Side-chain edits to a minibinder against a Paraburkholderia RNase A-like domain

The target is an RNase A-like domain-containing protein from Paraburkholderia.

Target sequence: MEHEARTLNGTGGHTLLKHVGKDEAWLRQRLKDEPWIPAATSFKDQRTAERAISEVMMADADRIRLWARSTGMRAPLRITKHVSEDIGYGIVRKTGGLVMGNKVLVVLKGETYNGMPYYVLTAFVDL

Starting binder: QRLRVEYTDLPGGRVRVTVRKGGRSVTFTASDNDKVYIDEDENWLFFESENETFFIDFDFEDD

Modelled complex:
């Protein structure tokens, strides 16, 4: 049984994306299994996820650069952005409806990986 | 060691959540308007309410 974890090599990440291409039944089951989440979401597909993450990081490139160059212990950097198109979808617990989304949360971890002073720890569609 | 997640339903649609790894633990209460995401494999926790926001990477040593 193959789970949909993917490696983000092109974005400097080593964290596998877990929620790509999930169908509605999977999302509804996740809401049952994890009563603490406000929504179960998924990117449309791997290519779309990579494009969305790249757009977010390009939009905040100066902020990322400043954070990455800081000395001492660097807490993870959290970036939330609306991207230019709908790149995912999900089911919101309060309403129960399946909706499209274009807001992406990206978390960077300030540890050297693959020649970069940081990598993408996680990213998900924020509804 | 992976994260362990425990929860208790509270009145008003709230949930009390405890997230543990080793000797570290975090307990918080989330309403249905709050954002809570937990990754038990990658060992992180994200919480956002109108009053506070935190991200905890349980594999990141802070002290």
């Amino acid at each position: 049984m193959e789970h949909e974890a993917r490696t983000l090599n092109g974005t400097g990440g080593h964290t596998l994306l877990k929620h790509v291409g999930k169908d509605e039944a999977w999302l509804r089951q996740r809401l049952k299994d994890e009563p603490w989440i406000p929504a179960a979401t998924s990117f449309k597909d791997q290519r779309t996820a990579e494009r969305a993450i790249s757009e977010v990081m390009m939009a905040d490139a100066d902020r990322i650069r400043l954070w990455a160059r800081s000395t001492g212990m660097r807490a993870p950097l959290r970036i939330t952005k609306h991207v230019s198109e709908d790149i995912g979808y999900g089911i919101v617990r309060k309403t129960g409806g399946l909706v499209m989304g274009n807001k992406v949360l990206v978390v960077l971890k300030g540890e050297t990986y693959n020649g970069m002073p940081y990598y993408v720890l996680t990213a998900f569609v924020d509804l | 060691q992976r994260l362990r997640v425990e929860y208790t339903d509270l009145p008003g649609g709230r949930v009390r959540v405890t997230v543990r790894k080793g000797g570290r633990s975090v307990t918080f209460t989330a309403s249905d308007n709050d954002k809570v995401y937990i990754d038990e494999d990658e060992n992180w926790l994200f919480f956002e309410s109108e009053n506070e926001t935190f991200f905890i990477d349980f594999d990141f040593e802070d002290d």

All structures and binding effects here are model predictions, so experiments might show something different.

The first mutant, Y37->T + D41->K, reduced predicted binding. Binder Y37 had rested against target I37, P38 and F124, while D41, in a binder loop, had formed a salt bridge with target K18. Threonine is too short to cover the same surface, and lysine puts a positive charge beside another. The complex could no longer be modelled reliably, and either edit may have been responsible.

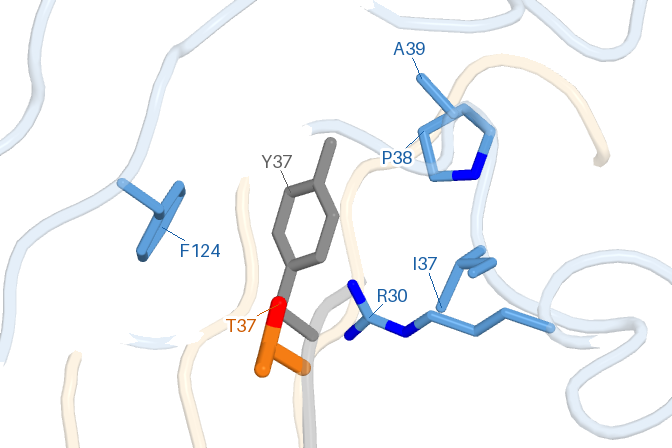
Binder Y37->T, with the old side chain in gray, the new one in orange, and target R30, I37, P38, A39 and F124 in blue. Only one of the repeated predictions is pictured each time, with dashes for its possible hydrogen bonds; the text counts only contacts that most of the models share.

D39->Y + F55->D also reduced predicted binding. Binder strand residue D39 had made another salt bridge to target K18, and F55, on a different strand, had covered target P76, V107 and L121. The edits removed a charge from beside the lysine and put one against a nonpolar patch. Both look unfavorable, though there was no dependable pose to inspect.

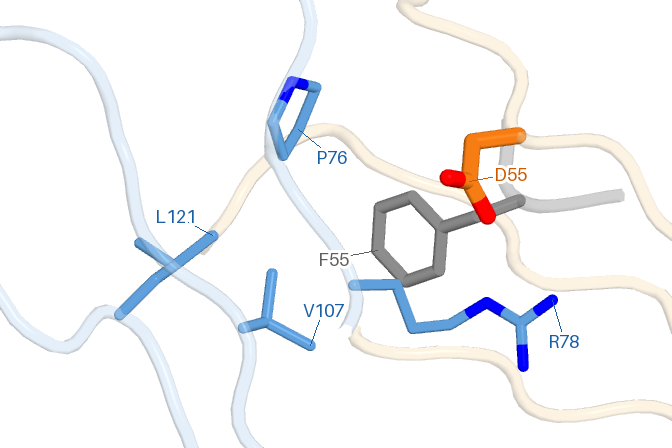
Binder F55->D with target P76, R78, V107 and L121.

With D39->N + E42->Y, predicted binding fell. Asparagine has nearly the shape of aspartate but cannot make its salt bridge to target K18. Binder loop residue E42 had leaned on target T15, and tyrosine brought a bulky ring there. The binder's placement became uncertain, and the two effects could not be separated.

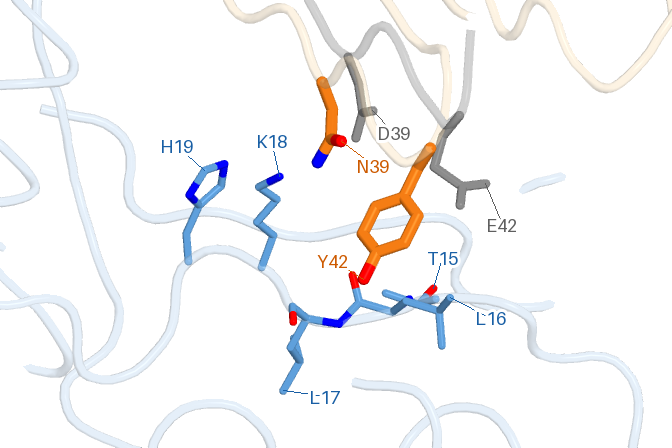
Binder E42->Y and D39->N with target T15, L16, L17, K18 and H19.

Y7->H + K35->R left predicted binding essentially unchanged. On the binder's first strand, histidine lay against target P35 and W36 as tyrosine had. Arginine kept the salt bridge to target D126 and the like-charge neighbor K103, but lost the contact with P38. Elsewhere, binder V17 reached target W36, while Y37 left target I37 and P38 and E42 left T15. Keeping a ring and a positive charge seemed sufficient, and the starting design remained the current lead.

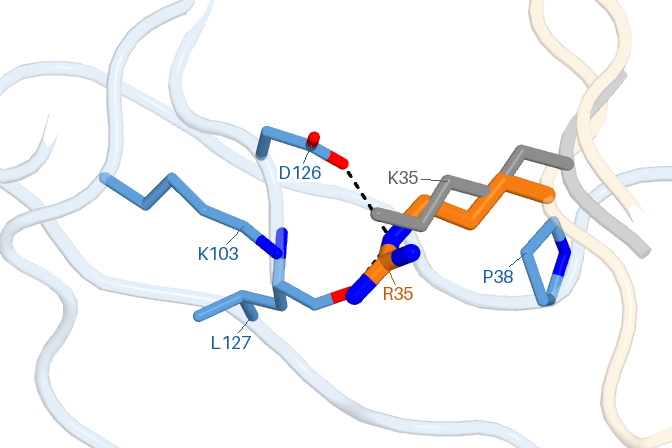
Binder K35->R with target P38, K103, D126 and L127.

Predicted binding was reduced by D39->S + F55->H, which gave no trustworthy complex. Serine could not replace the charge pairing with target K18, and histidine offered a more polar ring to target P76, V107 and L121. Since binder D39 changed too, this did not show whether histidine alone would be tolerated.

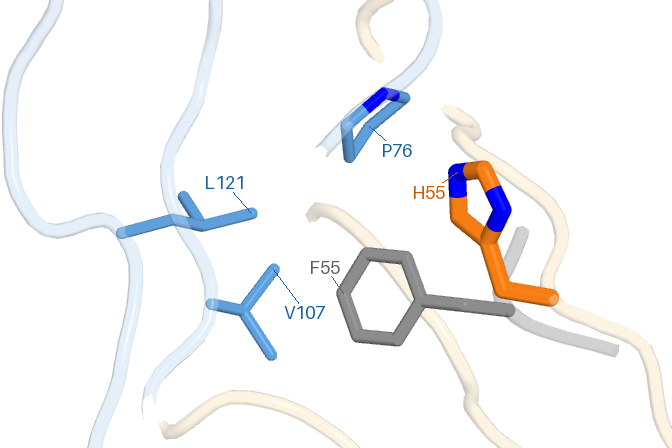
Binder F55->H, overlaid on the earlier design's pose, with target P76, V107 and L121.

F55->L made no real difference to predicted binding. Leucine still touched target P76 but no longer reached V107 or L121, and the binder shifted. Binder E48 gained a salt bridge to target R78, and V17 met target W36. Binder K35 moved away from target P38 and K103, and Y37 from target I37. These changes may have balanced out, so a smaller hydrophobic side chain was acceptable, but it was not carried forward.

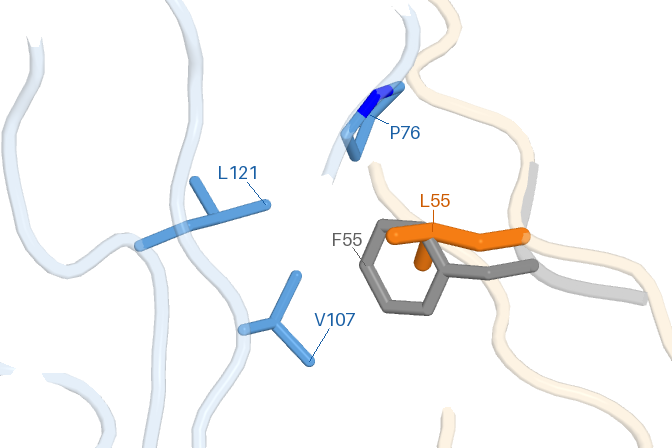
Binder F55->L with target P76, V107 and L121.

The mutant Y37->P + F60->M had reduced predicted binding and no well-defined pose. Proline removed the ring that had lain on target I37, P38 and F124, along with a backbone NH in a binder strand. F60, in the binder's tail, had touched target M73, R74 and A75. Methionine is the milder substitution, so position 37 is the likelier cause, although neither edit was tested alone.

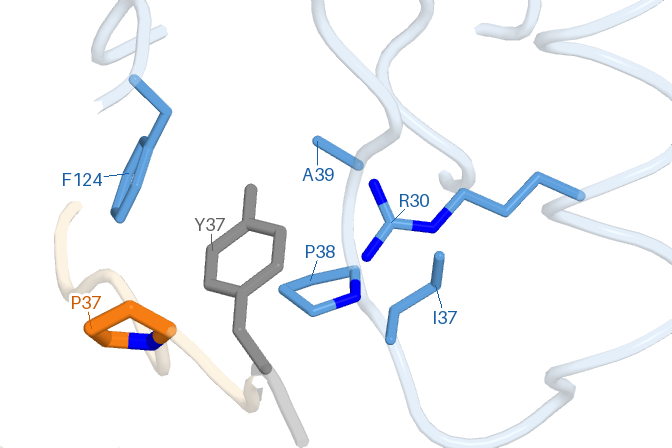
Binder Y37->P with target R30, I37, P38, A39 and F124.

D57->F on its own reduced predicted binding. This binder strand aspartate had sat against target K109 in a salt bridge. A phenyl ring can lie along a lysine's carbon chain but cannot supply an opposite charge. The model stopped placing the binder with any certainty, suggesting that the charge pair helped hold it in position.

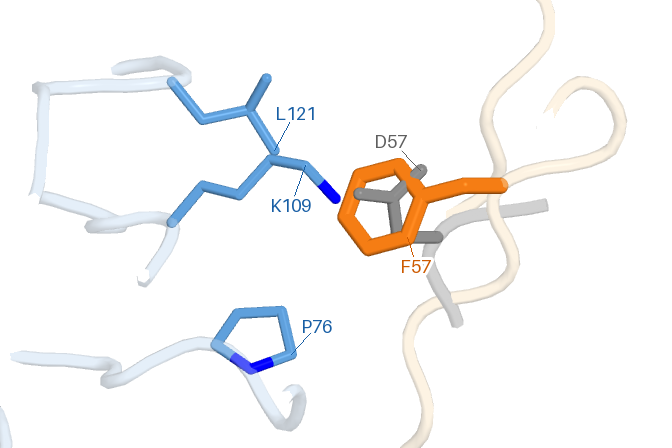
Binder D57->F with target P76, K109 and L121.

For D34->V, predicted binding was again reduced, with no reliable pose. Binder D34 had only grazed target P38, so the contacts do not explain this. Aspartate often suits tight turns that branched valine fits poorly, and the edit may have disturbed the binder's own loop.

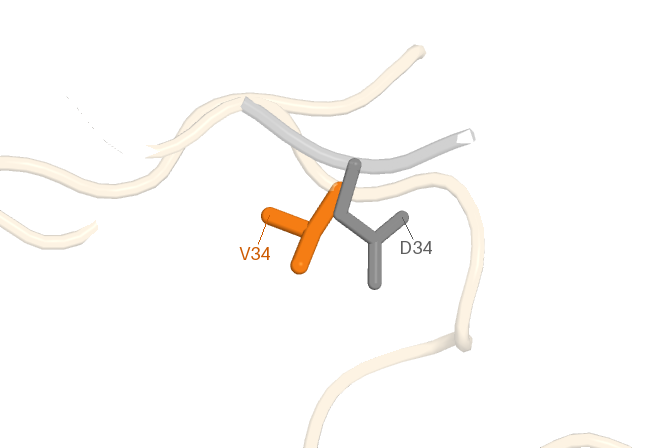
Binder D34->V, with no target residue near enough to be drawn.

D39->Q lowered predicted binding as well. Glutamine can hydrogen bond but cannot form a salt bridge with target K18, and the binder's position was left unresolved. This mutant isolated position 39. Together with the tyrosine, asparagine and serine mutants, it suggested that the negative charge mattered and that polarity alone was not enough.

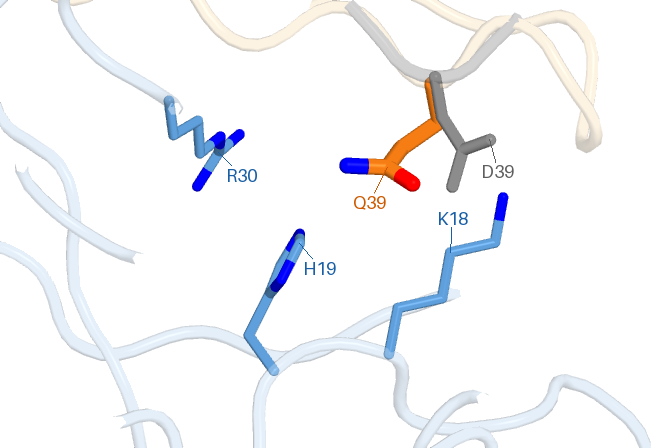
Binder D39->Q, superimposed on the earlier design's pose, with target K18, H19 and R30.

V36->P + W44->F improved predicted binding. Proline stayed against target W36, as valine had, and its ring is a good partner for an indole face. On the neighboring binder strand, phenylalanine kept tryptophan's contacts with target L121 and T122 but not F124. Binder V17 gained target W36, and Y37 lost target I37 and P38, though both changes had also occurred without any benefit. A stiffer backbone or an easier fit for the smaller ring might explain the gain, but neither edit can be credited alone. This mutant became the current lead.

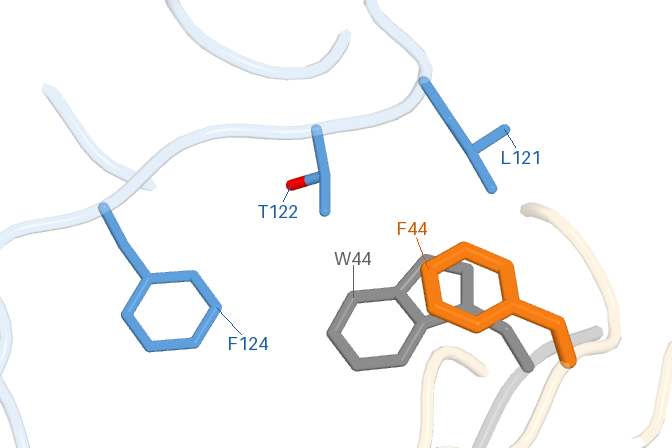
Binder W44->F with target L121, T122 and F124.

Adding E42->N left predicted binding about where it was. In the current lead, binder E42 only brushed target H14, whereas asparagine settled against L121. The new contact brought no clear benefit, and this loop position did not appear to need its charge. Glutamate stayed.

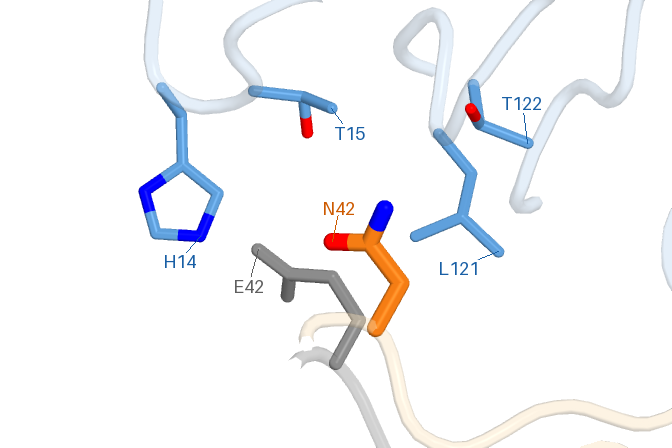
Binder E42->N with target H14, T15, L121 and T122.

F46->M greatly improved predicted binding. Binder strand residue F46 had originally lain against target R78 and L105, but in the current lead it made only a glancing contact with R78. Methionine nestled against R78, V107 and F124. Its flexible, unbranched chain probably followed this surface better than a rigid ring could, and it reached the F124 that position 44 had given up. The edit was carried into the current lead.

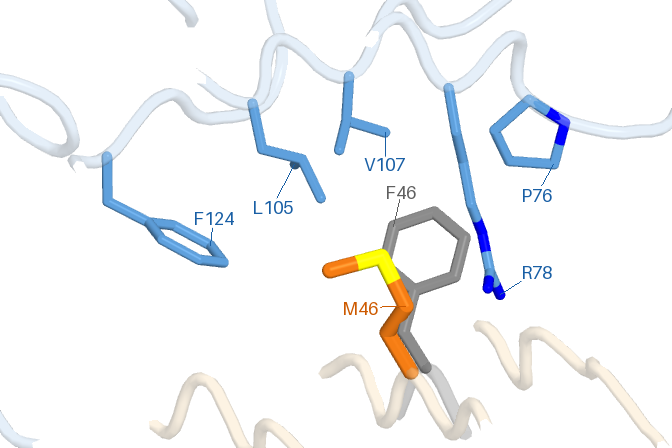
Binder F46->M with target P76, R78, L105, V107 and F124.

With E40->R, predicted binding was sharply reduced and no convincing pose remained. Binder E40 had no consistent target contact, so a lost interaction does not account for this. It lies in the loop between D39 and D41, however, and a positive charge there may have weakened the acidic patch facing target K18.

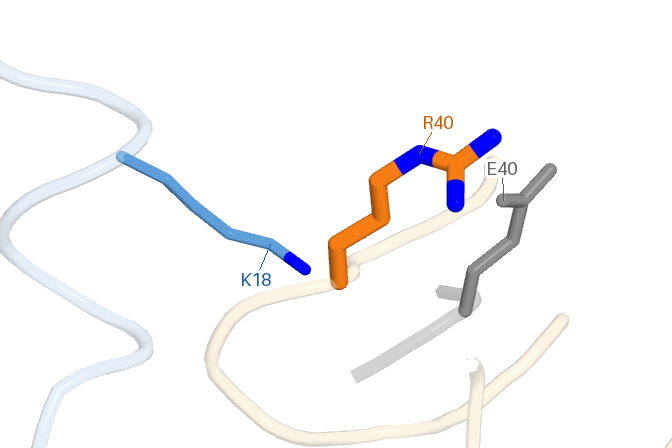
Binder E40->R, placed on the earlier design's pose, with target K18.

Predicted binding improved with V5->I + F60->E. On the binder's first strand, isoleucine touched target W36 as valine had, perhaps covering it better with its extra carbon. F60 had by then lost its regular contact with the target, and glutamate made none either. Replacing an unused hydrophobic group with a charge could also have helped, but the contacts do not settle which edit mattered. Both joined the current lead.

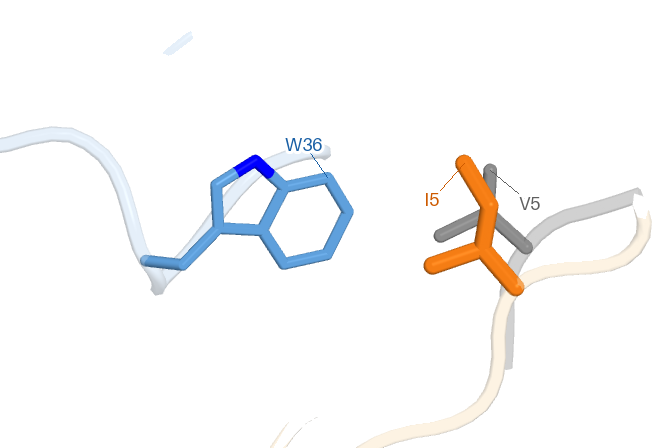
Binder V5->I with target W36.

D41->Q + D57->Y reduced predicted binding by a large margin, and the binder could not be placed with confidence. The edits removed binder D41's salt bridge to target K18 and D57's to target K109. The result agreed with the earlier D57->F mutant, so it did not establish how much D41 contributed by itself.

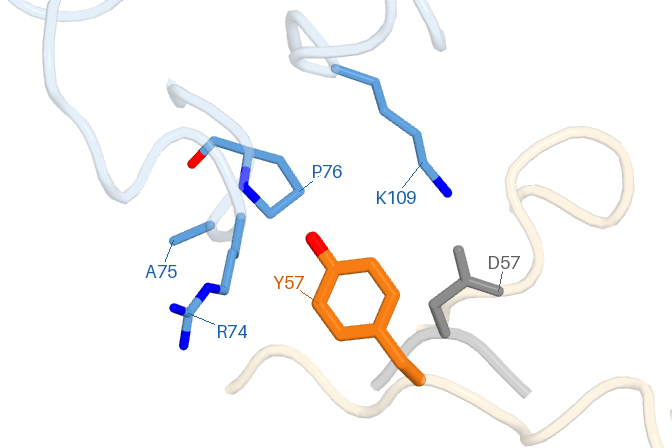
Binder D57->Y, laid over the earlier design's pose, with target R74, A75, P76 and K109.

The best design overall carried V5->I + V36->P + W44->F + F46->M + F60->E. Its predicted binding was greatly improved over the start, and its interface was modelled with confidence.

Final binder: QRLRIEYTDLPGGRVRVTVRKGGRSVTFTASDNDKPYIDEDENFLMFESENETFFIDFDEEDD

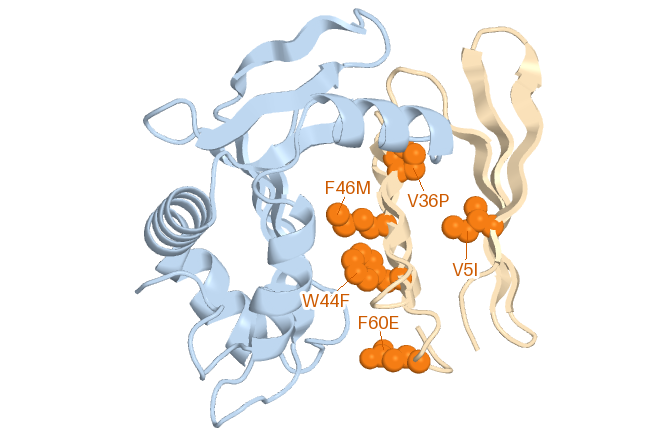
The final complex, with the target in pale blue, the binder in pale orange, and the side chains that differ from the start as orange spheres.

For this target, the predictions favor acidic side chains facing its lysines: binder D39 and D41 at K18, and D57 at K109. The evidence is firmest for D39 and D57, each of which was replaced alone. Binder position 35 paired with target D126 as either lysine or arginine.

The predictions also favor nonpolar side chains that fit the surface, which are not always the largest. Binder I5, Y7, V17, P36 and I38 gathered around target W36. F44 covered target L121 and T122, and F55 covered P76 and L121, with leucine tolerated at 55. Methionine at 46, against target R78, V107 and F124, gave the clearest gain from a single edit, and nearby the backbones of binder F47 and F54 hydrogen bonded to R78. Binder Y37 ended up against target H19 and F124, hydrogen bonding to the histidine, and looks worth keeping, although it was only replaced in double mutants.

The changes to avoid, by these predictions, are neutralizing binder D39 or D57, putting a positive charge into the acidic loop near target K18, and probably placing polar groups at 55. Having little target contact did not make a position safe to edit, since both D34->V and E40->R reduced predicted binding.